Q: The target is a 3-hydroxyacyl-ACP dehydratase from Cytophagales, or possibly one domain of it: MLRNKFYDAVPVMKDGEITATVTFQKDHPVFAGHFPGNPVVPGVCMIQIVRELLEDSLNMQLQLRTGDNIKFLNVINPIDTPAVVASIHTVVTDDGVEVQATFSQATVSYFKFKGSFVKL

The starting design is an 89-residue minibinder: GEEEIEEIYEALIELSQNSKNSKVKEYAREALELFEEYSRSSRSESSLKALYFLLFLRSSPAFSSDADNSEDIAELYNLNILVFERYYN

Structure prediction before any mutation:
Amino acid sequence: MLRNKFYDAVPVMKDGEITATVTFQKDHPVFAGHFPGNPVVPGVCMIQIVRELLEDSLNMQLQLRTGDNIKFLNVINPIDTPAVVASIHTVVTDDGVEVQATFSQATVSYFKFKGSFVKL
Amino acid sequence: GEEEIEEIYEALIELSQNSKNSKVKEYAREALELFEEYSRSSRSESSLKALYFLLFLRSSPAFSSDADNSEDIAELYNLNILVFERYYN
């Protein structure tokens, strides 16, 4: 669980869309090594944030089944970009959820993800 | 523990040999080289954390693609987040 250690967020769900302001904890130990003098939010952490926001909003336990399209459009340095807006569109299926997610701030898009999760 | 290390190693071998995604194969091959370097070292907990940290750092290029094999991307993610949760979080 990265929430409350790597980032903070309060997701709100409406009509199959989850929205949250994701605020990164810039002092997290991973940033000392990723990268020294130039902290960068790891791509795998962005996918995990999507999973955690889904799990909380849907009251499910999930595992990533497919990463169908993943784009890291702009680097997130948590010093320069302390927060992003997550927008997650969901389609609940018999055995899980299909998602399309973006992280953005103002007019800048940082991350786009399309994939599926299986319910555990 | 040592069971998790063996699981990670076996997953990396499978990906290096059988993944249809060339970026995943390249990541897995490079990660195996780092794993072999760890095996030659003291195998201390700090060395293990350094190895997992390097594997975690190298994952980003593999995820930034229109990958043909989306299940291999998911396996790589599941492996990396297991490491992150265990050793960095």

Where do they meet?

A: The binder's third and fourth helices lie against a target surface that includes helical Val30, Val44, Ile47 and Gln48, strand residues from Leu64 to Phe72, and loops carrying Leu2, Phe6, His28 and Phe35. Every structure and outcome here is computed, not measured.

Q: In the binder's fourth helix, Tyr77 touches target Val44, Ile47 and Leu64 and hydrogen-bonds to Gln48, while Phe84 sits against target Leu2, Phe6, His28, Val30 and Cys45. Would Y77E+F84G strengthen the grip?

A: No, the predicted grip weakens, and no reliable pose emerges. Removing both rings probably strips away much nonpolar contact, though their effects cannot be separated.

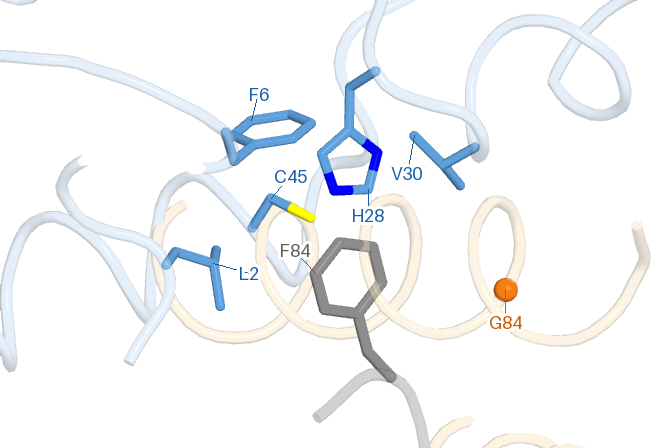
F84G laid onto the earlier pose near target Leu2, Phe6, His28, Val30 and Cys45, with the old side chain gray, the new orange and target residues blue. Dashes in these pictures mark polar contacts in a single prediction; the text counts only contacts that most of the models share.

Q: Binder Phe63, in the third helix, contacts target Val44, Ile47, Ile70 and Phe72. Would you expect F63L to destabilise the complex?

A: No, the complex is likely stabilised, making this the best design so far. Leu63 keeps Ile47 and Phe72, and binder Ser60 now reaches Phe72 too. A smaller hydrophobic side chain may let the helix settle more comfortably.

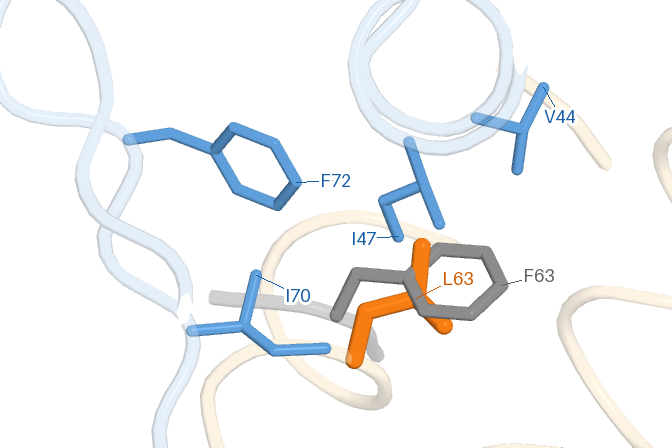
F63L with target Val44, Ile47, Ile70 and Phe72.

Q: Binder Ala74, in the fourth helix, rests on target Leu64, Arg65 and Thr66, a turn from the binder's Tyr77. Compared with the best design so far, does A74Y+Y77M improve binding?

A: No, predicted binding declines sharply, with no dependable placement. Tyrosine may crowd the target strand, and methionine cannot replace the hydroxyl's bond to target Gln48.

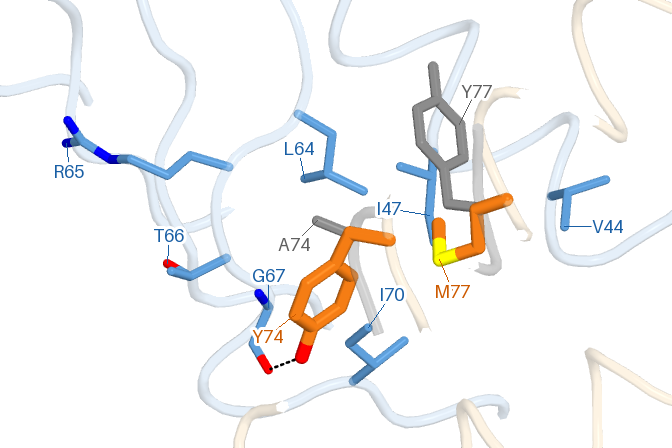
A74Y+Y77M with target Ile47, Leu64, Arg65 and Thr66.

Q: Binder Ser60, in the third helix, touches target Phe72, and Ala74 still rests on the strand. Does S60N+A74V make a weaker binder?

A: No, a stronger one by prediction, and both changes carry forward. Asn60 stays on Phe72 and Val74 touches target Leu64 and Arg65, though binder Ser70 loses hydrogen bonds to target Gly67 and Asp68. Modestly larger side chains may fill the space better, but either change could be responsible.

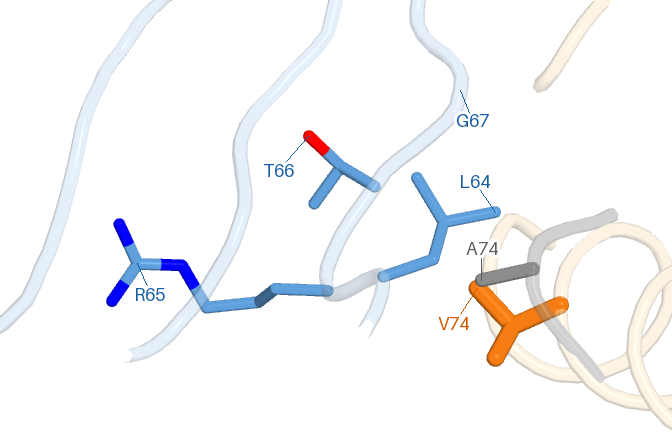
A74V with target Leu64, Arg65, Thr66 and Gly67.

Q: Binder Ser64, in the third helix, also lies on target Phe72, and Tyr77 bonds to target Gln48. Would S64D+Y77N tighten the hold?

A: No, the predicted hold is far weaker, and the binder finds no convincing position. Plausibly, aspartate is uncomfortable beside a nonpolar ring, and asparagine is too short to cover target Ile47 and Leu64.

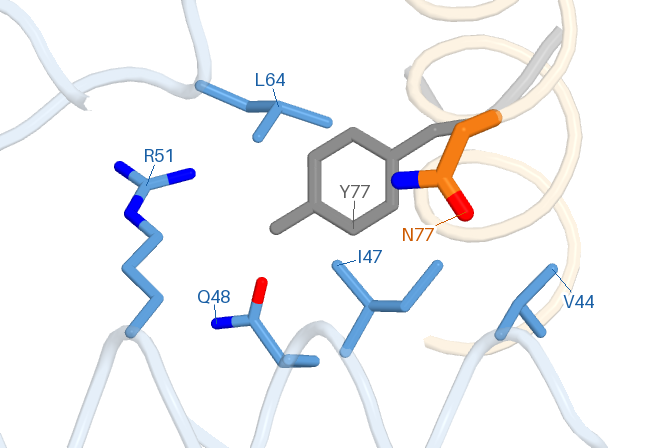
Y77N with target Val44, Ile47, Gln48, Arg51 and Leu64.

Q: Binder Leu63 now leans on target Phe72. Would you expect L63E to destabilise the complex?

A: Yes, it is likely destabilised. The pose shifts, Glu63 only grazes target Lys71, and binder Asn60 and Ser64 both leave Phe72. This suggests the hydrophobic patch does not welcome a carboxylate.

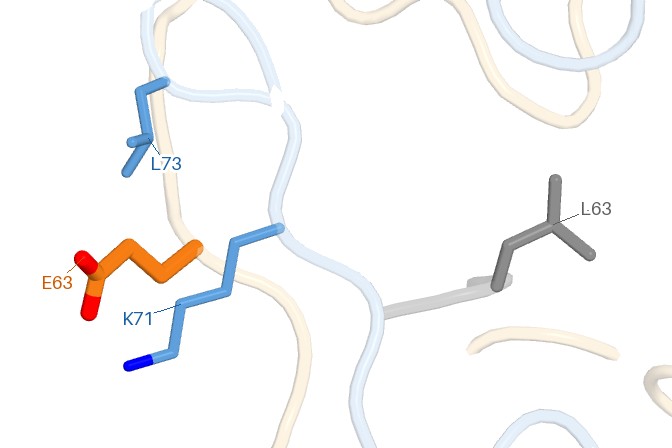
L63E near target Lys71 and Leu73, with the old binder laid onto the new pose.

Q: With binder Leu63 on target Phe72 and Phe84 in its pocket around target Phe6, does L63Y+F84V improve on the best design so far?

A: No, computed binding declines greatly. Tyr63 still meets Phe72, but of the pocket residues Val84 reaches only Cys45, and binder Ile81 loses target Val44. An underfilled pocket is a likely cause, although the tyrosine may contribute.

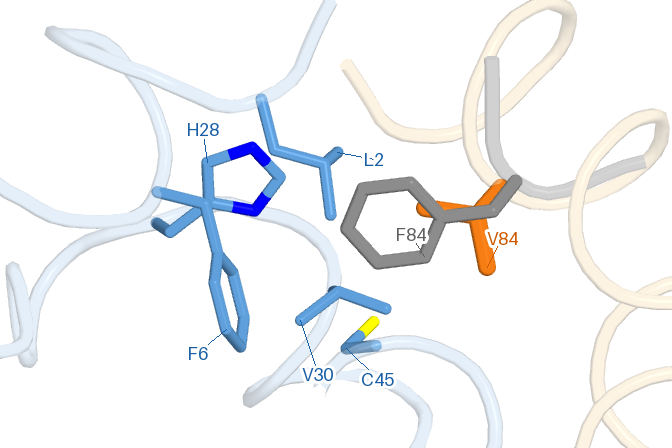
F84V with target Leu2, Phe6, His28, Val30 and Cys45.

Q: Binder Leu57, in the third helix, touches target His34, Phe35 and Val40. Does L57K weaken binding?

A: No, predicted binding is essentially unchanged, and leucine stays. Lys57 keeps only Phe35. Perhaps its carbon chain supplies enough contact while the charged tip remains in water.

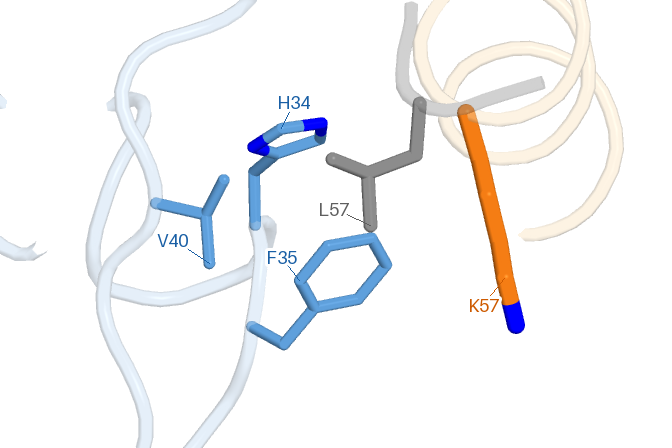
L57K with target His34, Phe35 and Val40.

Q: Binder Ser64 adjoins target Phe72, and Val74 adjoins target Leu64 and Arg65. Would S64L+V74F strengthen the grip?

A: No, the modelled grip is much weaker, without a trustworthy pose. Both changes add bulk where the helices already meet the target, so crowding is a reasonable guess.

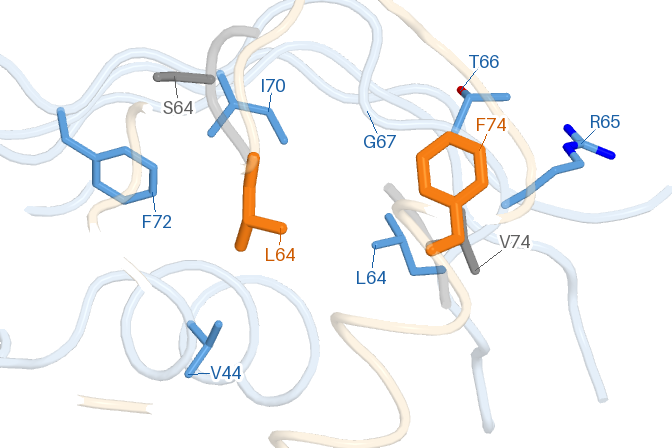
S64L+V74F with target Leu64, Arg65, Thr66 and Phe72.

Q: Binder Tyr77 spans target Ile47, Gln48 and Leu64. Further along that helix, Glu85 hydrogen-bonds to the backbone of target Met1 but sits near the like-charged Glu52. Would you expect Y77W+E85I to destabilise the complex?

A: Yes, it is likely destabilised severely, and its arrangement becomes uncertain. Isoleucine removes the repulsion but also the hydrogen-bonding group, while tryptophan may be too wide for the tyrosine's place.

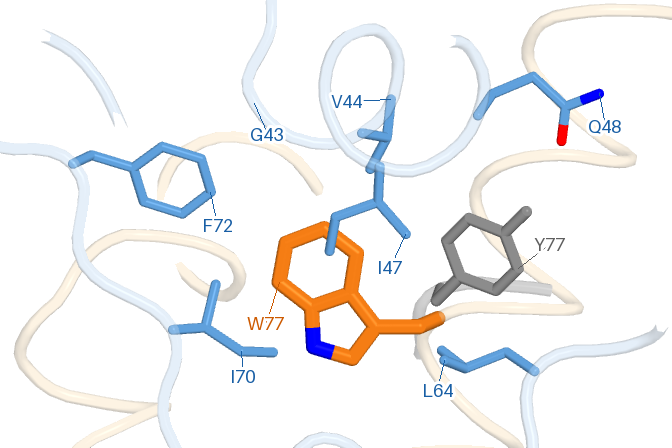
Y77W with target Val44, Ile47, Gln48 and Leu64.

Q: In the binder's fourth helix, Ser70 hydrogen-bonds to the backbone of target Gly67, and Ile81 contacts target Val44 and Gln48. Does S70N+I81R bind better than the best design so far?

A: No, predicted binding falls steeply, leaving no credible pose. Arginine may bury a charge against Val44, or asparagine may not fit where serine did.

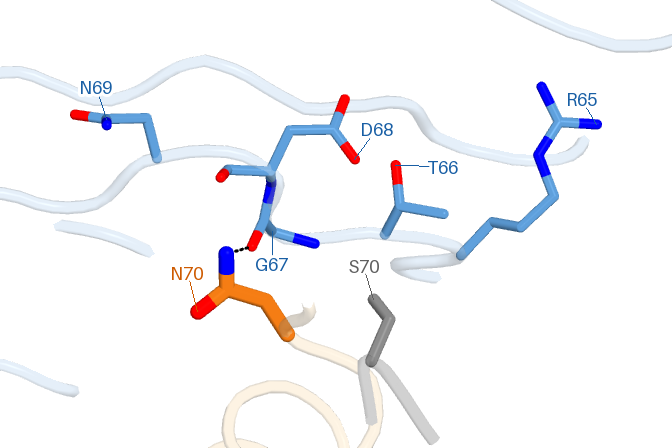
S70N with target Thr66, Gly67, Asp68 and Asn69.

Q: Binder Leu63 touches target Phe72, and Val74 touches target Leu64 and Arg65. Does L63Y+V74A make a weaker binder?

A: Yes, weaker in the prediction. Ala74 regains target Thr66 and Tyr63 forms a backbone hydrogen bond with target Ile70, but binder residues 60, 63 and 64 all lose Phe72. The added contacts apparently fail to make up for that, and neither change can be blamed individually.

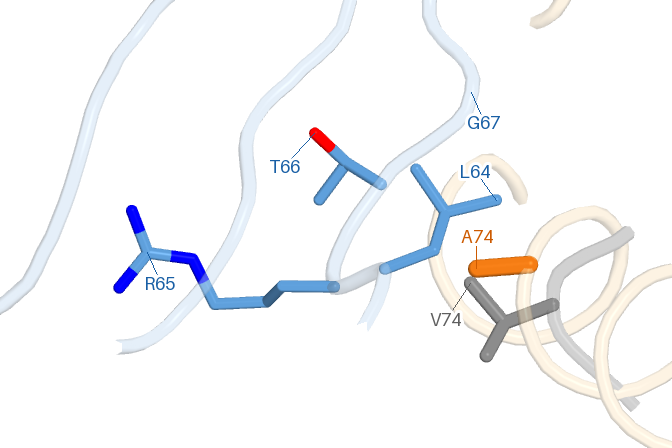
V74A with target Leu64, Arg65, Thr66 and Gly67.

Q: Binder Ser64 lies on target Phe72, and Ser70 bonds to target Gly67. Would S64T+S70E strengthen the grip?

A: No, the grip is expected to weaken. Thr64 keeps Phe72, while Glu70 trades the hydrogen bond for contact with target Thr66 and comes close to Asp68. Repulsion between the two acids is a plausible reason, though threonine is not cleared.

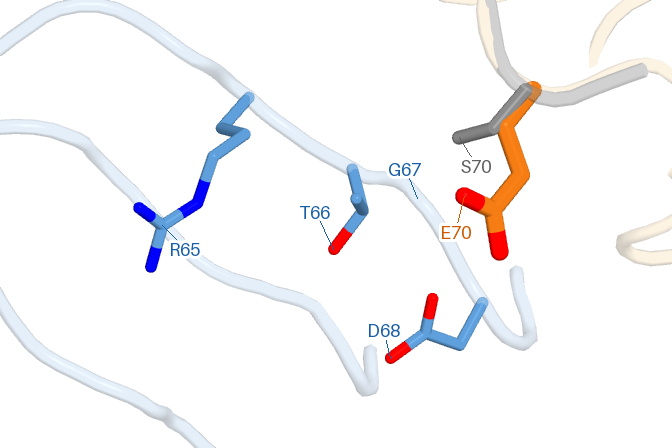
S70E with target Arg65, Thr66, Gly67 and Asp68.

Q: Binder Phe84 fills its pocket, and the terminal Asn89 hydrogen-bonds to target Met1, Lys5 and His28. Would you expect F84L+N89Q to destabilise the complex?

A: No, stability likely stays about the same, and the mutant is not kept. Leu84 touches target Met1 and Cys45, and Gln89 only Met1. Binder Leu63 and Tyr77 gain target Val44, which may compensate, but the contacts do not fully explain the tolerance.

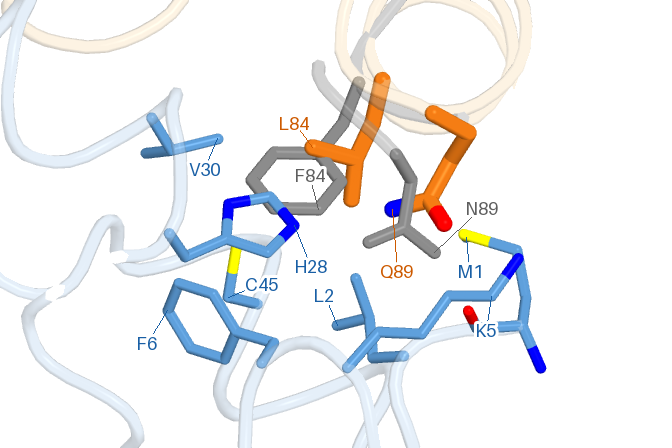
F84L+N89Q with target Met1, Lys5, Phe6, His28 and Cys45.

Q: Binder Asn80, within the fourth helix, touches target Val44, and Asn89 makes those terminal hydrogen bonds. Does N80P+N89T improve binding over the best design so far?

A: No, predicted binding declines heavily, with no well-defined complex. Proline lacks the backbone NH a helix needs and may distort this one, though threonine's share is unknown.

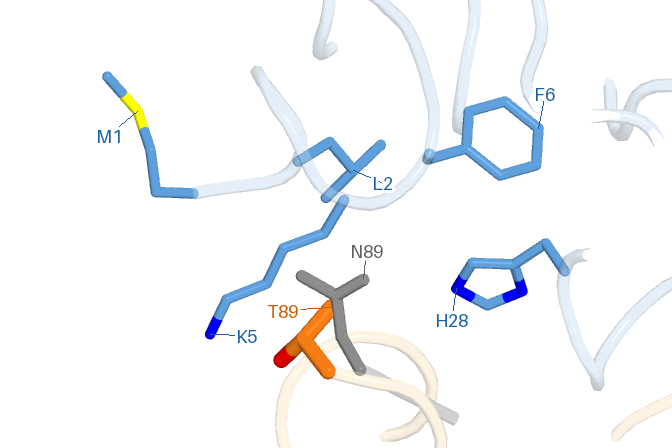
N89T with target Met1, Leu2, Lys5, Phe6 and His28.

Q: Binder Ile73, in the same helix, merely brushes target Gly67 and Ile70. Does I73S weaken binding?

A: Yes, it is predicted to. Ser73 has no lasting target contact. Binder Ser64 loses target Phe72 and Val74 loses Arg65, although binder Ser65 gains hydrogen bonds. The isoleucine may help position its neighbours, a role its own light contact would not reveal.

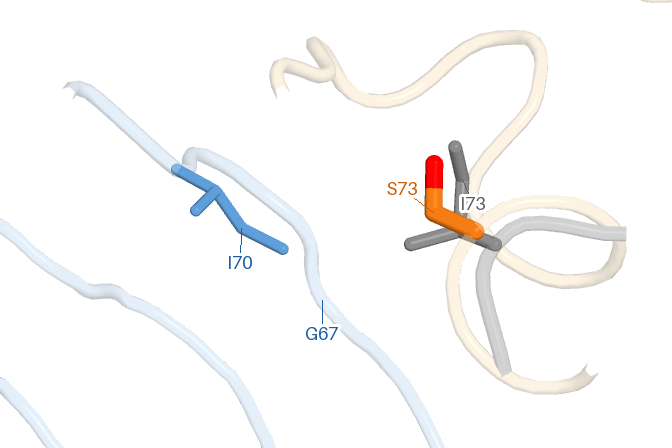
I73S with target Gly67 and Ile70.

Q: Binder Phe84 is surrounded by target Leu2, Phe6, His28, Val30 and Cys45. Would F84R on its own strengthen the grip?

A: No, the computed grip weakens drastically, and no firm pose remains. This single change implicates position 84 directly: a long, charged side chain probably cannot settle in that largely nonpolar pocket.

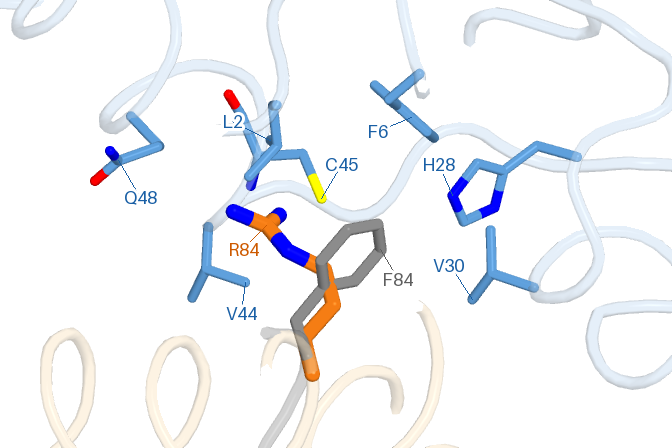
F84R laid onto the earlier pose near target Leu2, Phe6, His28, Val30 and Cys45.

Q: A turn beyond Phe84 and its pocket, binder Tyr88 covers target Pro29 and Val30, with a backbone hydrogen bond to His28. Would you expect F84S+Y88I to destabilise the complex?

A: Yes, it is likely destabilised by a wide margin, and the binder cannot be placed with confidence. Serine would leave the pocket mostly empty, and losing the second ring may add to the cost.

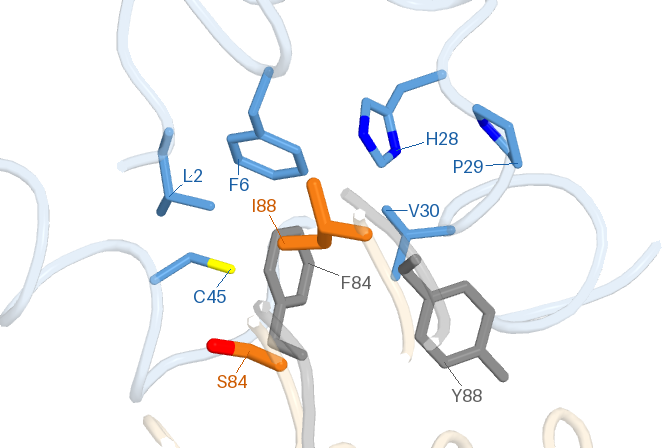
F84S+Y88I with target Phe6, His28, Pro29, Val30 and Cys45.

Q: Binder Phe56, in the third helix, contacts target Val30 and Pro42, while Tyr88 covers Pro29 and Val30. Does F56L+Y88F improve on the best design so far?

A: Yes, predicted binding improves greatly, and both changes are kept. Leu56 only skims target Val30 and Val44, and Phe88 stays on Val30. Binder Phe53 gains Val30, and Leu63 gains Val44. Less bulk at 56 may let neighbours close in, and dropping the hydroxyl may suit a nonpolar surface, but the credit cannot be divided.

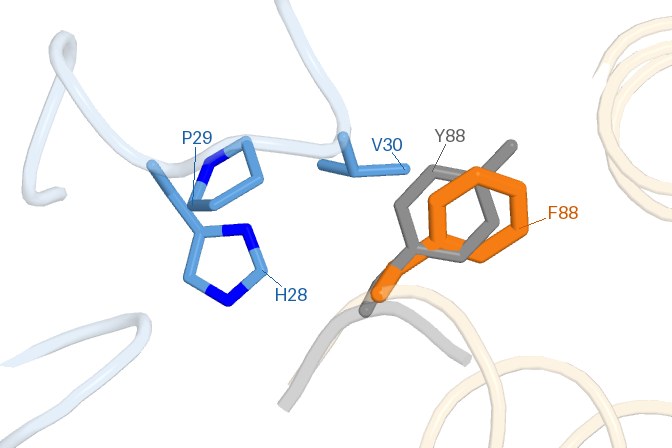
Y88F with target His28, Pro29 and Val30.

Q: Which design is best overall?

A: That one, with F56L+S60N+F63L+A74V+Y88F. It has a confidently modelled interface and is predicted to bind far better than the start: GEEEIEEIYEALIELSQNSKNSKVKEYAREALELFEEYSRSSRSESSLKALYFLLLLRSNPALSSDADNSEDIVELYNLNILVFERYFN

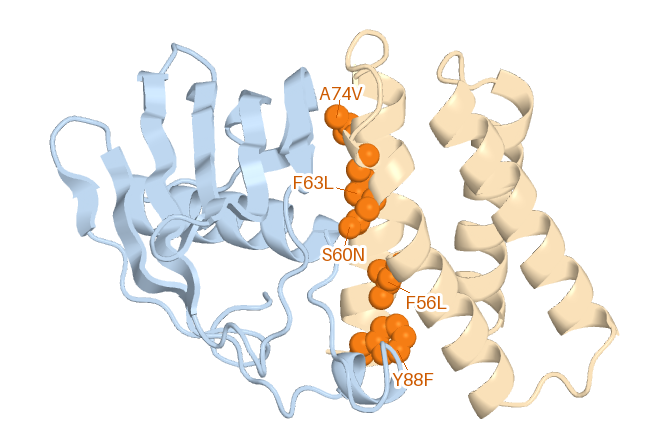
The final complex, with the target pale blue, the binder pale orange and side chains that differ from the start as orange spheres.

Q: What does this target want from a binder?

A: The predictions favor hydrophobic side chains of well-matched size. Binder Phe84 fills the pocket around target Phe6 and Cys45, and leucine is the only replacement tolerated, in a paired change. Tyr77 combines nonpolar contact with a hydrogen bond to target Gln48. Every mutant replacing it fares worse, though each has a second change.

Around target Val44, Ile47 and Phe72, the models favor binder Leu63 over phenylalanine or glutamate, with Asn60, Ser64 and Ile81 nearby. Small side chains at binder 70 and 74 lie along the target strand, and Ile73 is worth keeping. Near target Val30, the favored combination is binder Phe53, Leu56 and Phe88, while position 57 tolerates lysine.

They argue against charge at binder 63 or 84 and, less directly, against tiny side chains at 84, aromatic bulk at 74, an acid beside target Asp68 and proline within the fourth helix.